An antibody Fv against a plasmid stabilization system protein

The binder covers a mostly helical face of a plasmid stabilization system protein from Planctomycetota, where hydrophobic side chains lie among charged ones. All structures here are modelled, and every effect on binding is a prediction drawn from them, not a measurement.

Target: MDERPFWFHPDASAEVLVAHDRYGEVTFKLAERFQDELERSRQTITRGPQVWPEYLYGTQRYLLKGFPYFIVYRAVPDRIEIIAVAHERQRPGYWADRTVS

Starting Fv: VH: QVQLQESGPGLVKPSETLSLTCTVSGGSVSSISIIWGWIRQPPGKGLEWIGSIRGSGKTNYNPSLKSRVTISVDTSKNQFSLKMNSMTAADTAVYYCARQHLFWWLFPSPDSEPGKPYWGQGTLVTVSS VL: QSALTQPPSVSGAPGQRVAISCTGSSANSGSFFAVHWYQQLPRTAPKLLIYGADVRPSGVPDRFSGSQSGTSASLVITGLQPEDEADYFCQSTVFSNLPWVFGTGTKVTVL

Here is the predicted structure of the unmutated complex.
Amino acid sequence: MDERPFWFHPDASAEVLVAHDRYGEVTFKLAERFQDELERSRQTITRGPQVWPEYLYGTQRYLLKGFPYFIVYRAVPDRIEIIAVAHERQRPGYWADRTVS
Amino acid sequence: QVQLQESGPGLVKPSETLSLTCTVSGGSVSSISIIWGWIRQPPGKGLEWIGSIRGSGKTNYNPSLKSRVTISVDTSKNQFSLKMNSMTAADTAVYYCARQHLFWWLFPSPDSEPGKPYWGQGTLVTVSS
Amino acid sequence: QSALTQPPSVSGAPGQRVAISCTGSSANSGSFFAVHWYQQLPRTAPKLLIYGADVRPSGVPDRFSGSQSGTSASLVITGLQPEDEADYFCQSTVFSNLPWVFGTGTKVTVL
């Protein structure tokens, strides 16, 4: 069981908040569903971060169920870094500069 | 800055219903990313979560209290409330209302909202004949 | 059920170091585990002391520090002062819909 803490890149945090607010403009229930799926996804990644598909620049990706978003992350020795919460229509790798700490 | 203030009776008779209200200022009770909670602390004892409500109206309750507890929101007064029926002497405690951001872990510092947790001042409720 | 375990009390003389543990059970495993620490003076609301395991808010003295490894967190007070005599609680979330999971509380006594 992997118990490394999560770290969110500031731009990834902003992407979560923008998406959540936009779903809230549609309905409270849709924003709530997005939040619940993000939390479920975070927990699922924690259980086995190594099992999800490899992606660009040494990251892995995890698709949100029922939303056109995926989590871009990398597992480093002391934490799981969330690099982006990307909409599927965004240019692949637009977040690449976030992988340079 | 967000502030929370509990109000309600300080004395409740056994078997009667406790009704408490938390008034929110400096923020909206219907904010979609905020969870509002009720917590109690019997004198000299630890903190016990009672239940919570989200801006959507979705509630969650402590399983040990669930059968007696109702939490609701009044958006027109910017308040949320606790009702707990069938009160006994064991329910004597200080009752707190609280606010927490649902994504608090996204915020690396508590000095800038919105990740900062907030508590009311607390109100003592005594259950006595 | 979901409570986090803390020692019921710790004590120290002024100037000494005390440490308070906060440990999740196996029921808490499988989730991100980061705690807030609160100081509670008599008849007052809890005051945020440490945010997210190790972040000290502005206005909290630097003699307070936090750390975490796995499901175990620690609050350390160095240079213990008489005003540090209080109850200390950890708080964590297991899931977003259960954000108020409290430790059992620790009374710090200054001798």

Numbering runs sequentially along each chain. Binder residues carry VH or VL, and all others belong to the target. Each trial is built on and compared with the template, the best design so far.

The first trial swaps S to Y at position 30 of VH and S to R at position 29 of VL. The VH serine grazes F28, and the VL serine grazes M1 and E3. The predicted interface is about as stable as before, and the template stays. No reliable pose emerges to show whether the larger side chains find partners.

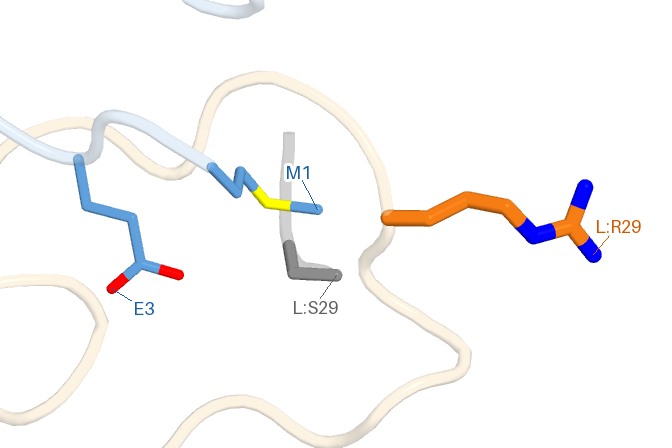
S to R at VL position 29 near target M1 and E3, overlaid on the template's pose, with the old side chain gray, the new orange and target residues blue. Each close-up shows one of several predicted models, with close polar atoms joined by dashes; a bond that most other predictions lack is treated as absent in the text.

The next swaps are S to L at position 33 of VH and F to L at position 95 of VL, which lightly touch H20 and E39 respectively. The bottom line is poorer predicted binding. The pose is uncertain, and such faint original contacts do not explain the loss.

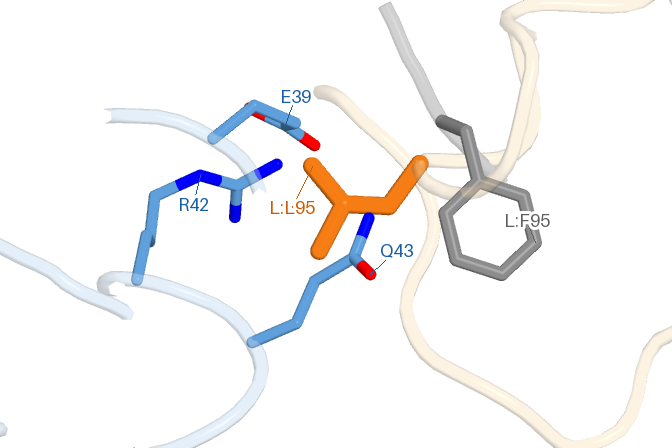
F to L at VL position 95, overlaid on the template's pose, with target E39, R42 and Q43.

Two VL swaps follow, S to D at position 29, beside M1 and E3, and F to W at position 95, at the edge of E39. Predicted affinity is reduced. There is no dependable pose, but aspartate near E3 could bring like charges together.

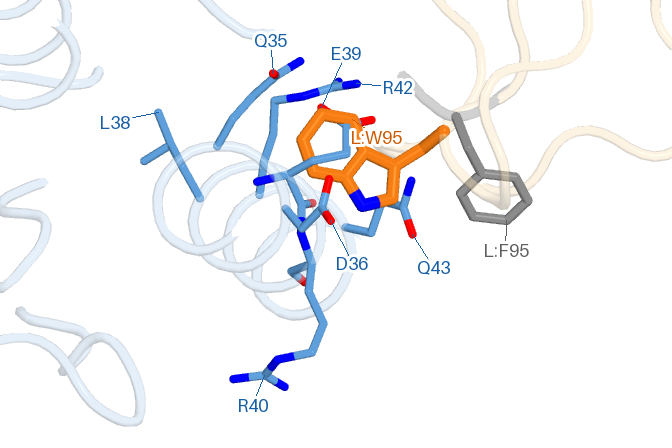
F to W at VL position 95, overlaid on the template's pose, with target residues including E39, R42 and Q43.

In VH, I to L at position 32 accompanies R to Y at position 54. The isoleucine rests on H20 and F28, while the arginine forms a salt bridge with E32 and a hydrogen bond to Q35. In the model, this looks like a wash. The geometry is unresolved, though the result suggests that the salt bridge is dispensable.

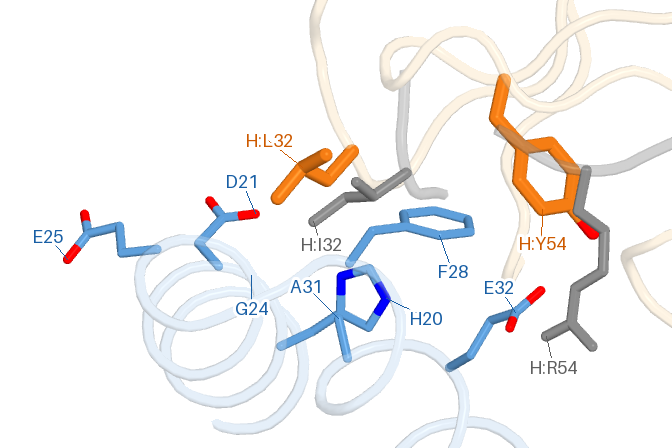
I to L at VH position 32 and R to Y at VH position 54, with target residues including H20, F28 and E32.

Another VH trial makes K to G at position 58 and L to E at position 102. The lysine pairs with D36, and the leucine lies against Q35. The pair is a predicted downgrade to binding. No firm pose is available, but losing a positive charge and adding a negative one plausibly suits this acidic stretch poorly.

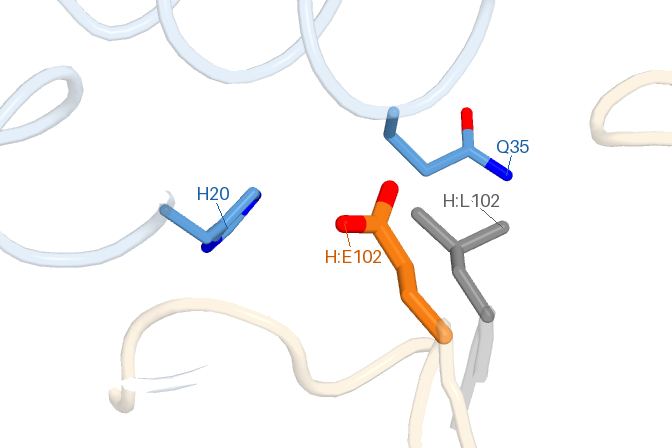
L to E at VH position 102, with target H20 and Q35.

Within CDR-H3, the third VH loop, come L to N at position 102 and F to T at position 103. The leucine meets Q35, and the phenylalanine nestles among V16, H20, Q35 and L38. Computed binding is down against the template. The new contacts are uncertain, but smaller polar side chains probably leave the phenylalanine's site underfilled.

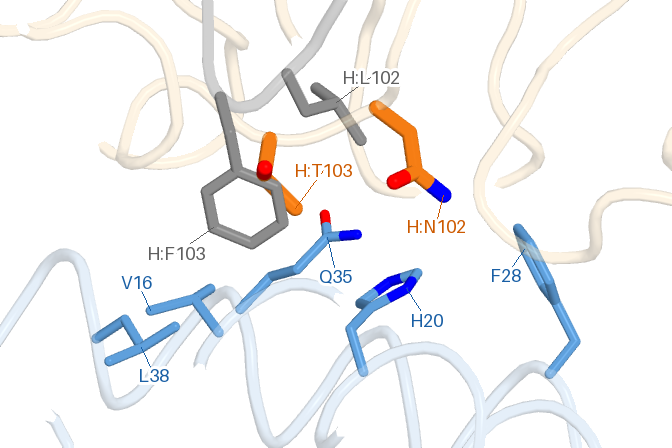
L to N at VH position 102 and F to T at VH position 103, with target V16, H20, F28, Q35 and L38.

Next, VH takes S to N at position 33 and L to G at position 106. The serine brushes H20. The leucine covers F8, S13 and V16, and its backbone hydrogen-bonds to S13. The modelled interface is plausibly less stable. The pose is unsettled, but glycine would remove that hydrophobic cover and could loosen the loop.

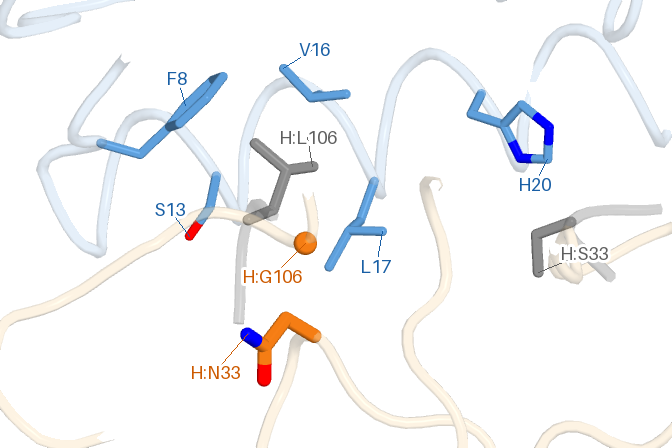
S to N at VH position 33 and L to G at VH position 106, with target F8, S13, V16, L17 and H20.

I to R at position 32 of VH is then combined with R to Y at position 54. The old residues meet H20 and F28, and E32 and Q35, respectively. The upshot is poorer predicted binding, with no trustworthy pose. Only position 32 distinguishes this from the earlier neutral pair, which suggests that the aromatic patch prefers leucine to a charged side chain.

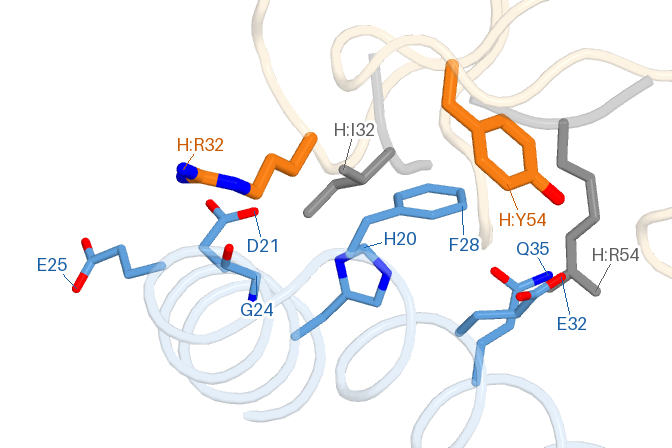
I to R at VH position 32 and R to Y at VH position 54, with target residues including H20, F28 and E32.

The following trial joins F to G at position 107 of VH, which leans on L17, with F to I at position 95 of VL, which skims E39. Expected affinity falls. The model cannot place the variant securely, though uncovering L17 is a plausible cost.

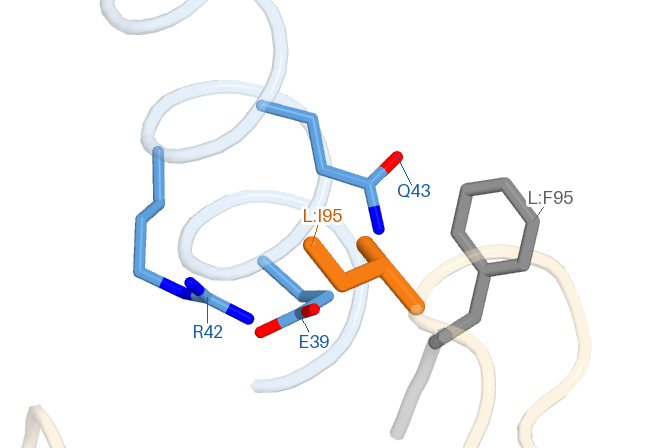
F to I at VL position 95, overlaid on the template's pose, with target E39, R42 and Q43.

R to Y at position 54 of VH is now paired with A to D at position 34 of VL. The arginine engages E32 and Q35, while the alanine has no lasting contact. This looks like a large improvement in predicted binding, and both swaps enter the template. The pose shifts, placing VH Y54 against F28 and VL D34 just within reach of R42. VH K58 now lies on F28 and takes over the salt bridge to E32, while VH W105 gains L38. Aromatic packing and complementary charge may cooperate here, since the tyrosine brought no gain in its earlier pairings and the aspartate is untested alone.

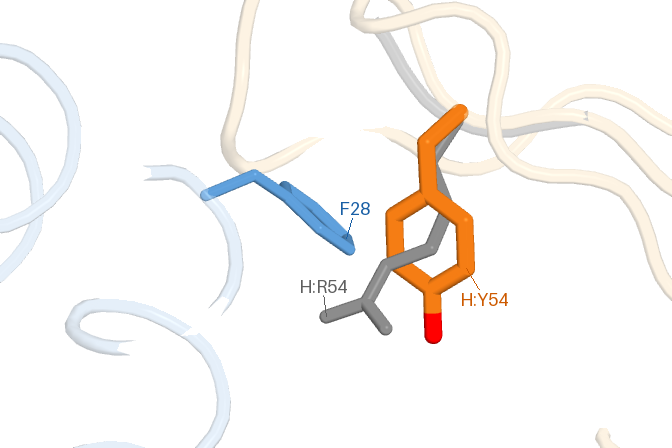
R to Y at VH position 54 beside target F28, with the old binder overlaid on the new pose.

On this template, VH receives I to E at position 32 and S to I at position 56. The isoleucine contacts H20, G24 and F28, and the serine sits against F28. This is a large predicted downgrade. The binder adopts a different pose, with VH E32 grazing W7, F8, P10 and S13, and VH I56 lacking a steady partner. As with arginine, a charge at position 32 may suit the aromatic patch badly, although the second swap could contribute.

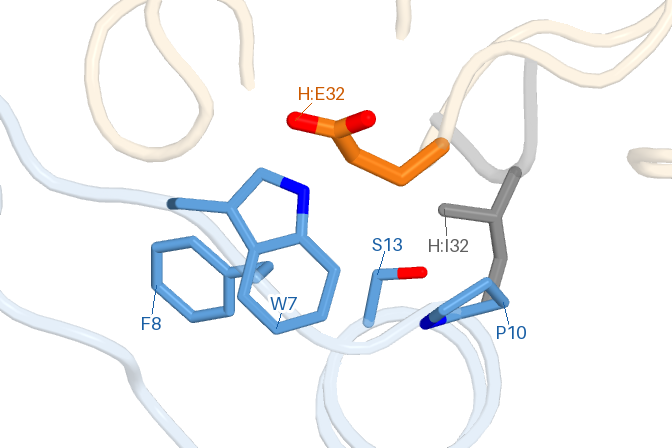
I to E at VH position 32 near target W7, F8, P10 and S13, with the old binder overlaid on the new pose.

L to F at position 102 of VH comes with F to L at position 32 of VL. The leucine touches Q35, and the phenylalanine lies across R42 and T46. Modelled binding is far down against the template. VH F102 still meets Q35, but VL L32 loses steady contact. A flat ring probably fits against arginine better than leucine does, though extra bulk at VH position 102 may also matter.

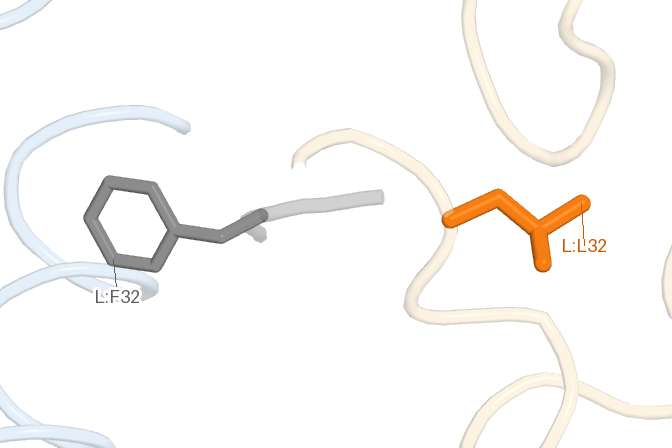
F to L at VL position 32, with the old binder overlaid on the new pose and no target residue near enough to draw.

The next VH swaps are L to P at position 102, against Q35, and L to M at position 106, which covers F8, S13, V16 and L17. The predicted interface is much less stable. No clear pose results, but proline may distort the loop, and flexible methionine may fit less snugly.

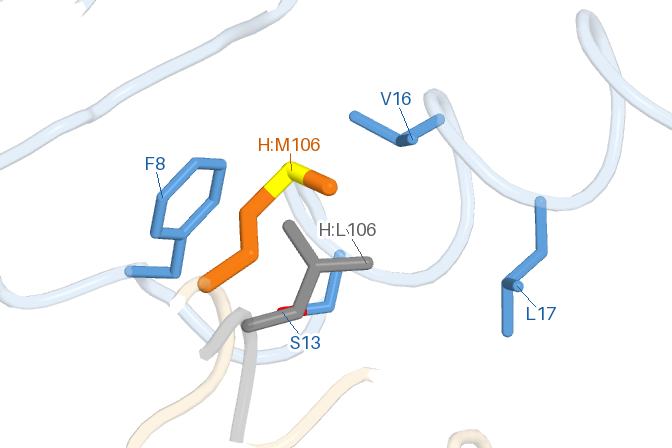
L to M at VH position 106, with target F8, S13, V16 and L17.

Also in VH, W to Y at position 105 joins L to D at position 106. The tryptophan spans F8, L38 and R42, next to the leucine's site around V16. The bottom line is far poorer predicted binding. The contacts are unresolved, but a smaller ring and a charge on hydrophobic surface are both likely costs.

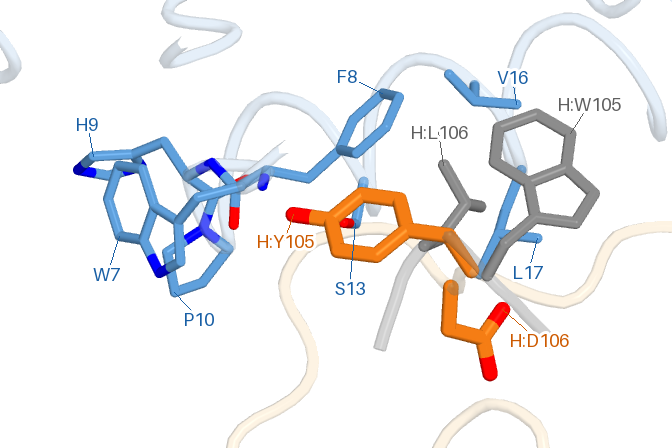
W to Y at VH position 105 and L to D at VH position 106, overlaid on the template's pose, with target residues including F8, S13 and V16.

S to T at position 56 of VH, against F28, is tried with D to G at position 34 of VL, near R42. Predicted affinity is sharply reduced. VH T56 keeps F28, whereas VL G34 has no stable contact and VL F33 now meets R42. Losing the charge opposite R42 is a plausible cause, but the threonine's added branch cannot be excluded.

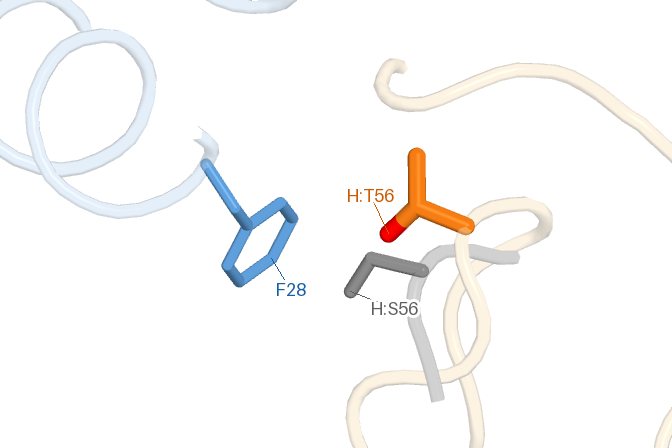
S to T at VH position 56, with target F28.

L to I at position 106 of VH is combined with F to L at position 95 of VL. The leucine covers F8, S13, V16 and L17, and the phenylalanine has no steady contact in this template. The variant looks like an improvement in predicted binding, and both swaps are kept. VH I106 retains the same partners and the backbone hydrogen bond to S13, while VL L95 stays clear of the target. The contacts do not explain the gain, and the VL swap appeared earlier in a losing pair.

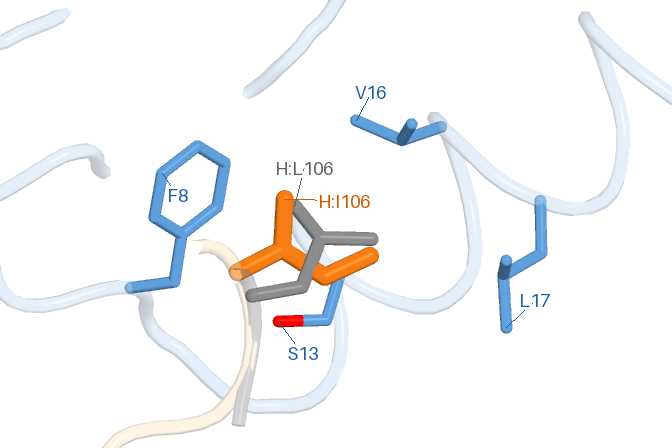
L to I at VH position 106, with target F8, S13, V16 and L17.

This is the best design overall, with a confidently modelled interface and far better predicted binding than the start. It carries VH Y54 and I106, and VL D34 and L95.

Final Fv: VH: QVQLQESGPGLVKPSETLSLTCTVSGGSVSSISIIWGWIRQPPGKGLEWIGSIYGSGKTNYNPSLKSRVTISVDTSKNQFSLKMNSMTAADTAVYYCARQHLFWWIFPSPDSEPGKPYWGQGTLVTVSS VL: QSALTQPPSVSGAPGQRVAISCTGSSANSGSFFDVHWYQQLPRTAPKLLIYGADVRPSGVPDRFSGSQSGTSASLVITGLQPEDEADYFCQSTVLSNLPWVFGTGTKVTVL

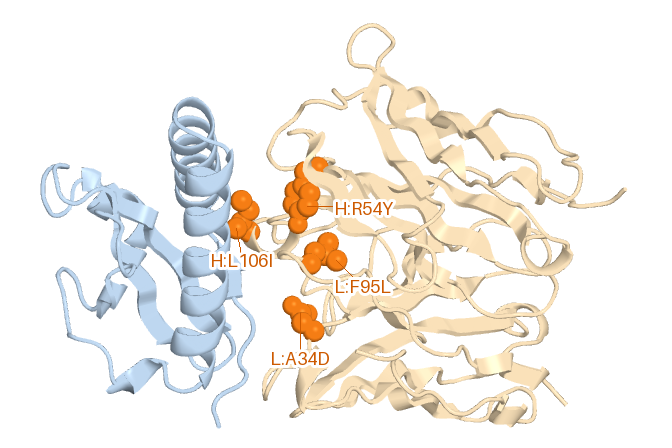
The final complex, with the target pale blue, the binder pale orange and the swapped side chains as orange spheres.

The predictions favor a hydrophobic CDR-H3 at the centre of this interface. VH F103 sits among V16, H20, Q35 and L38, and VH W105 covers F8, L38 and R42 while hydrogen-bonding to E39. A branched aliphatic residue at VH position 106 covers F8, V16 and L17, flanked by VH L102 on Q35 and VH F107 on L17. The H20 and F28 patch favors an aliphatic residue at VH position 32, with small VH S56 nearby. VH Y54 belongs to the largest gain, although it shows no steady contact in the final model.

Around this core, the models favor complementary charges, with salt bridges from VH K58 to E32 and from VL D34 to R42, and an aromatic VL F32 against T46. VL S96 and N97 add hydrogen bonds to D36 and E32. Since every swap came in a pair, individual preferences remain inferences. The predictions argue against charge at VH position 32, against glycine, proline or small polar residues in the CDR-H3 contacts, and against removing the acid opposite R42.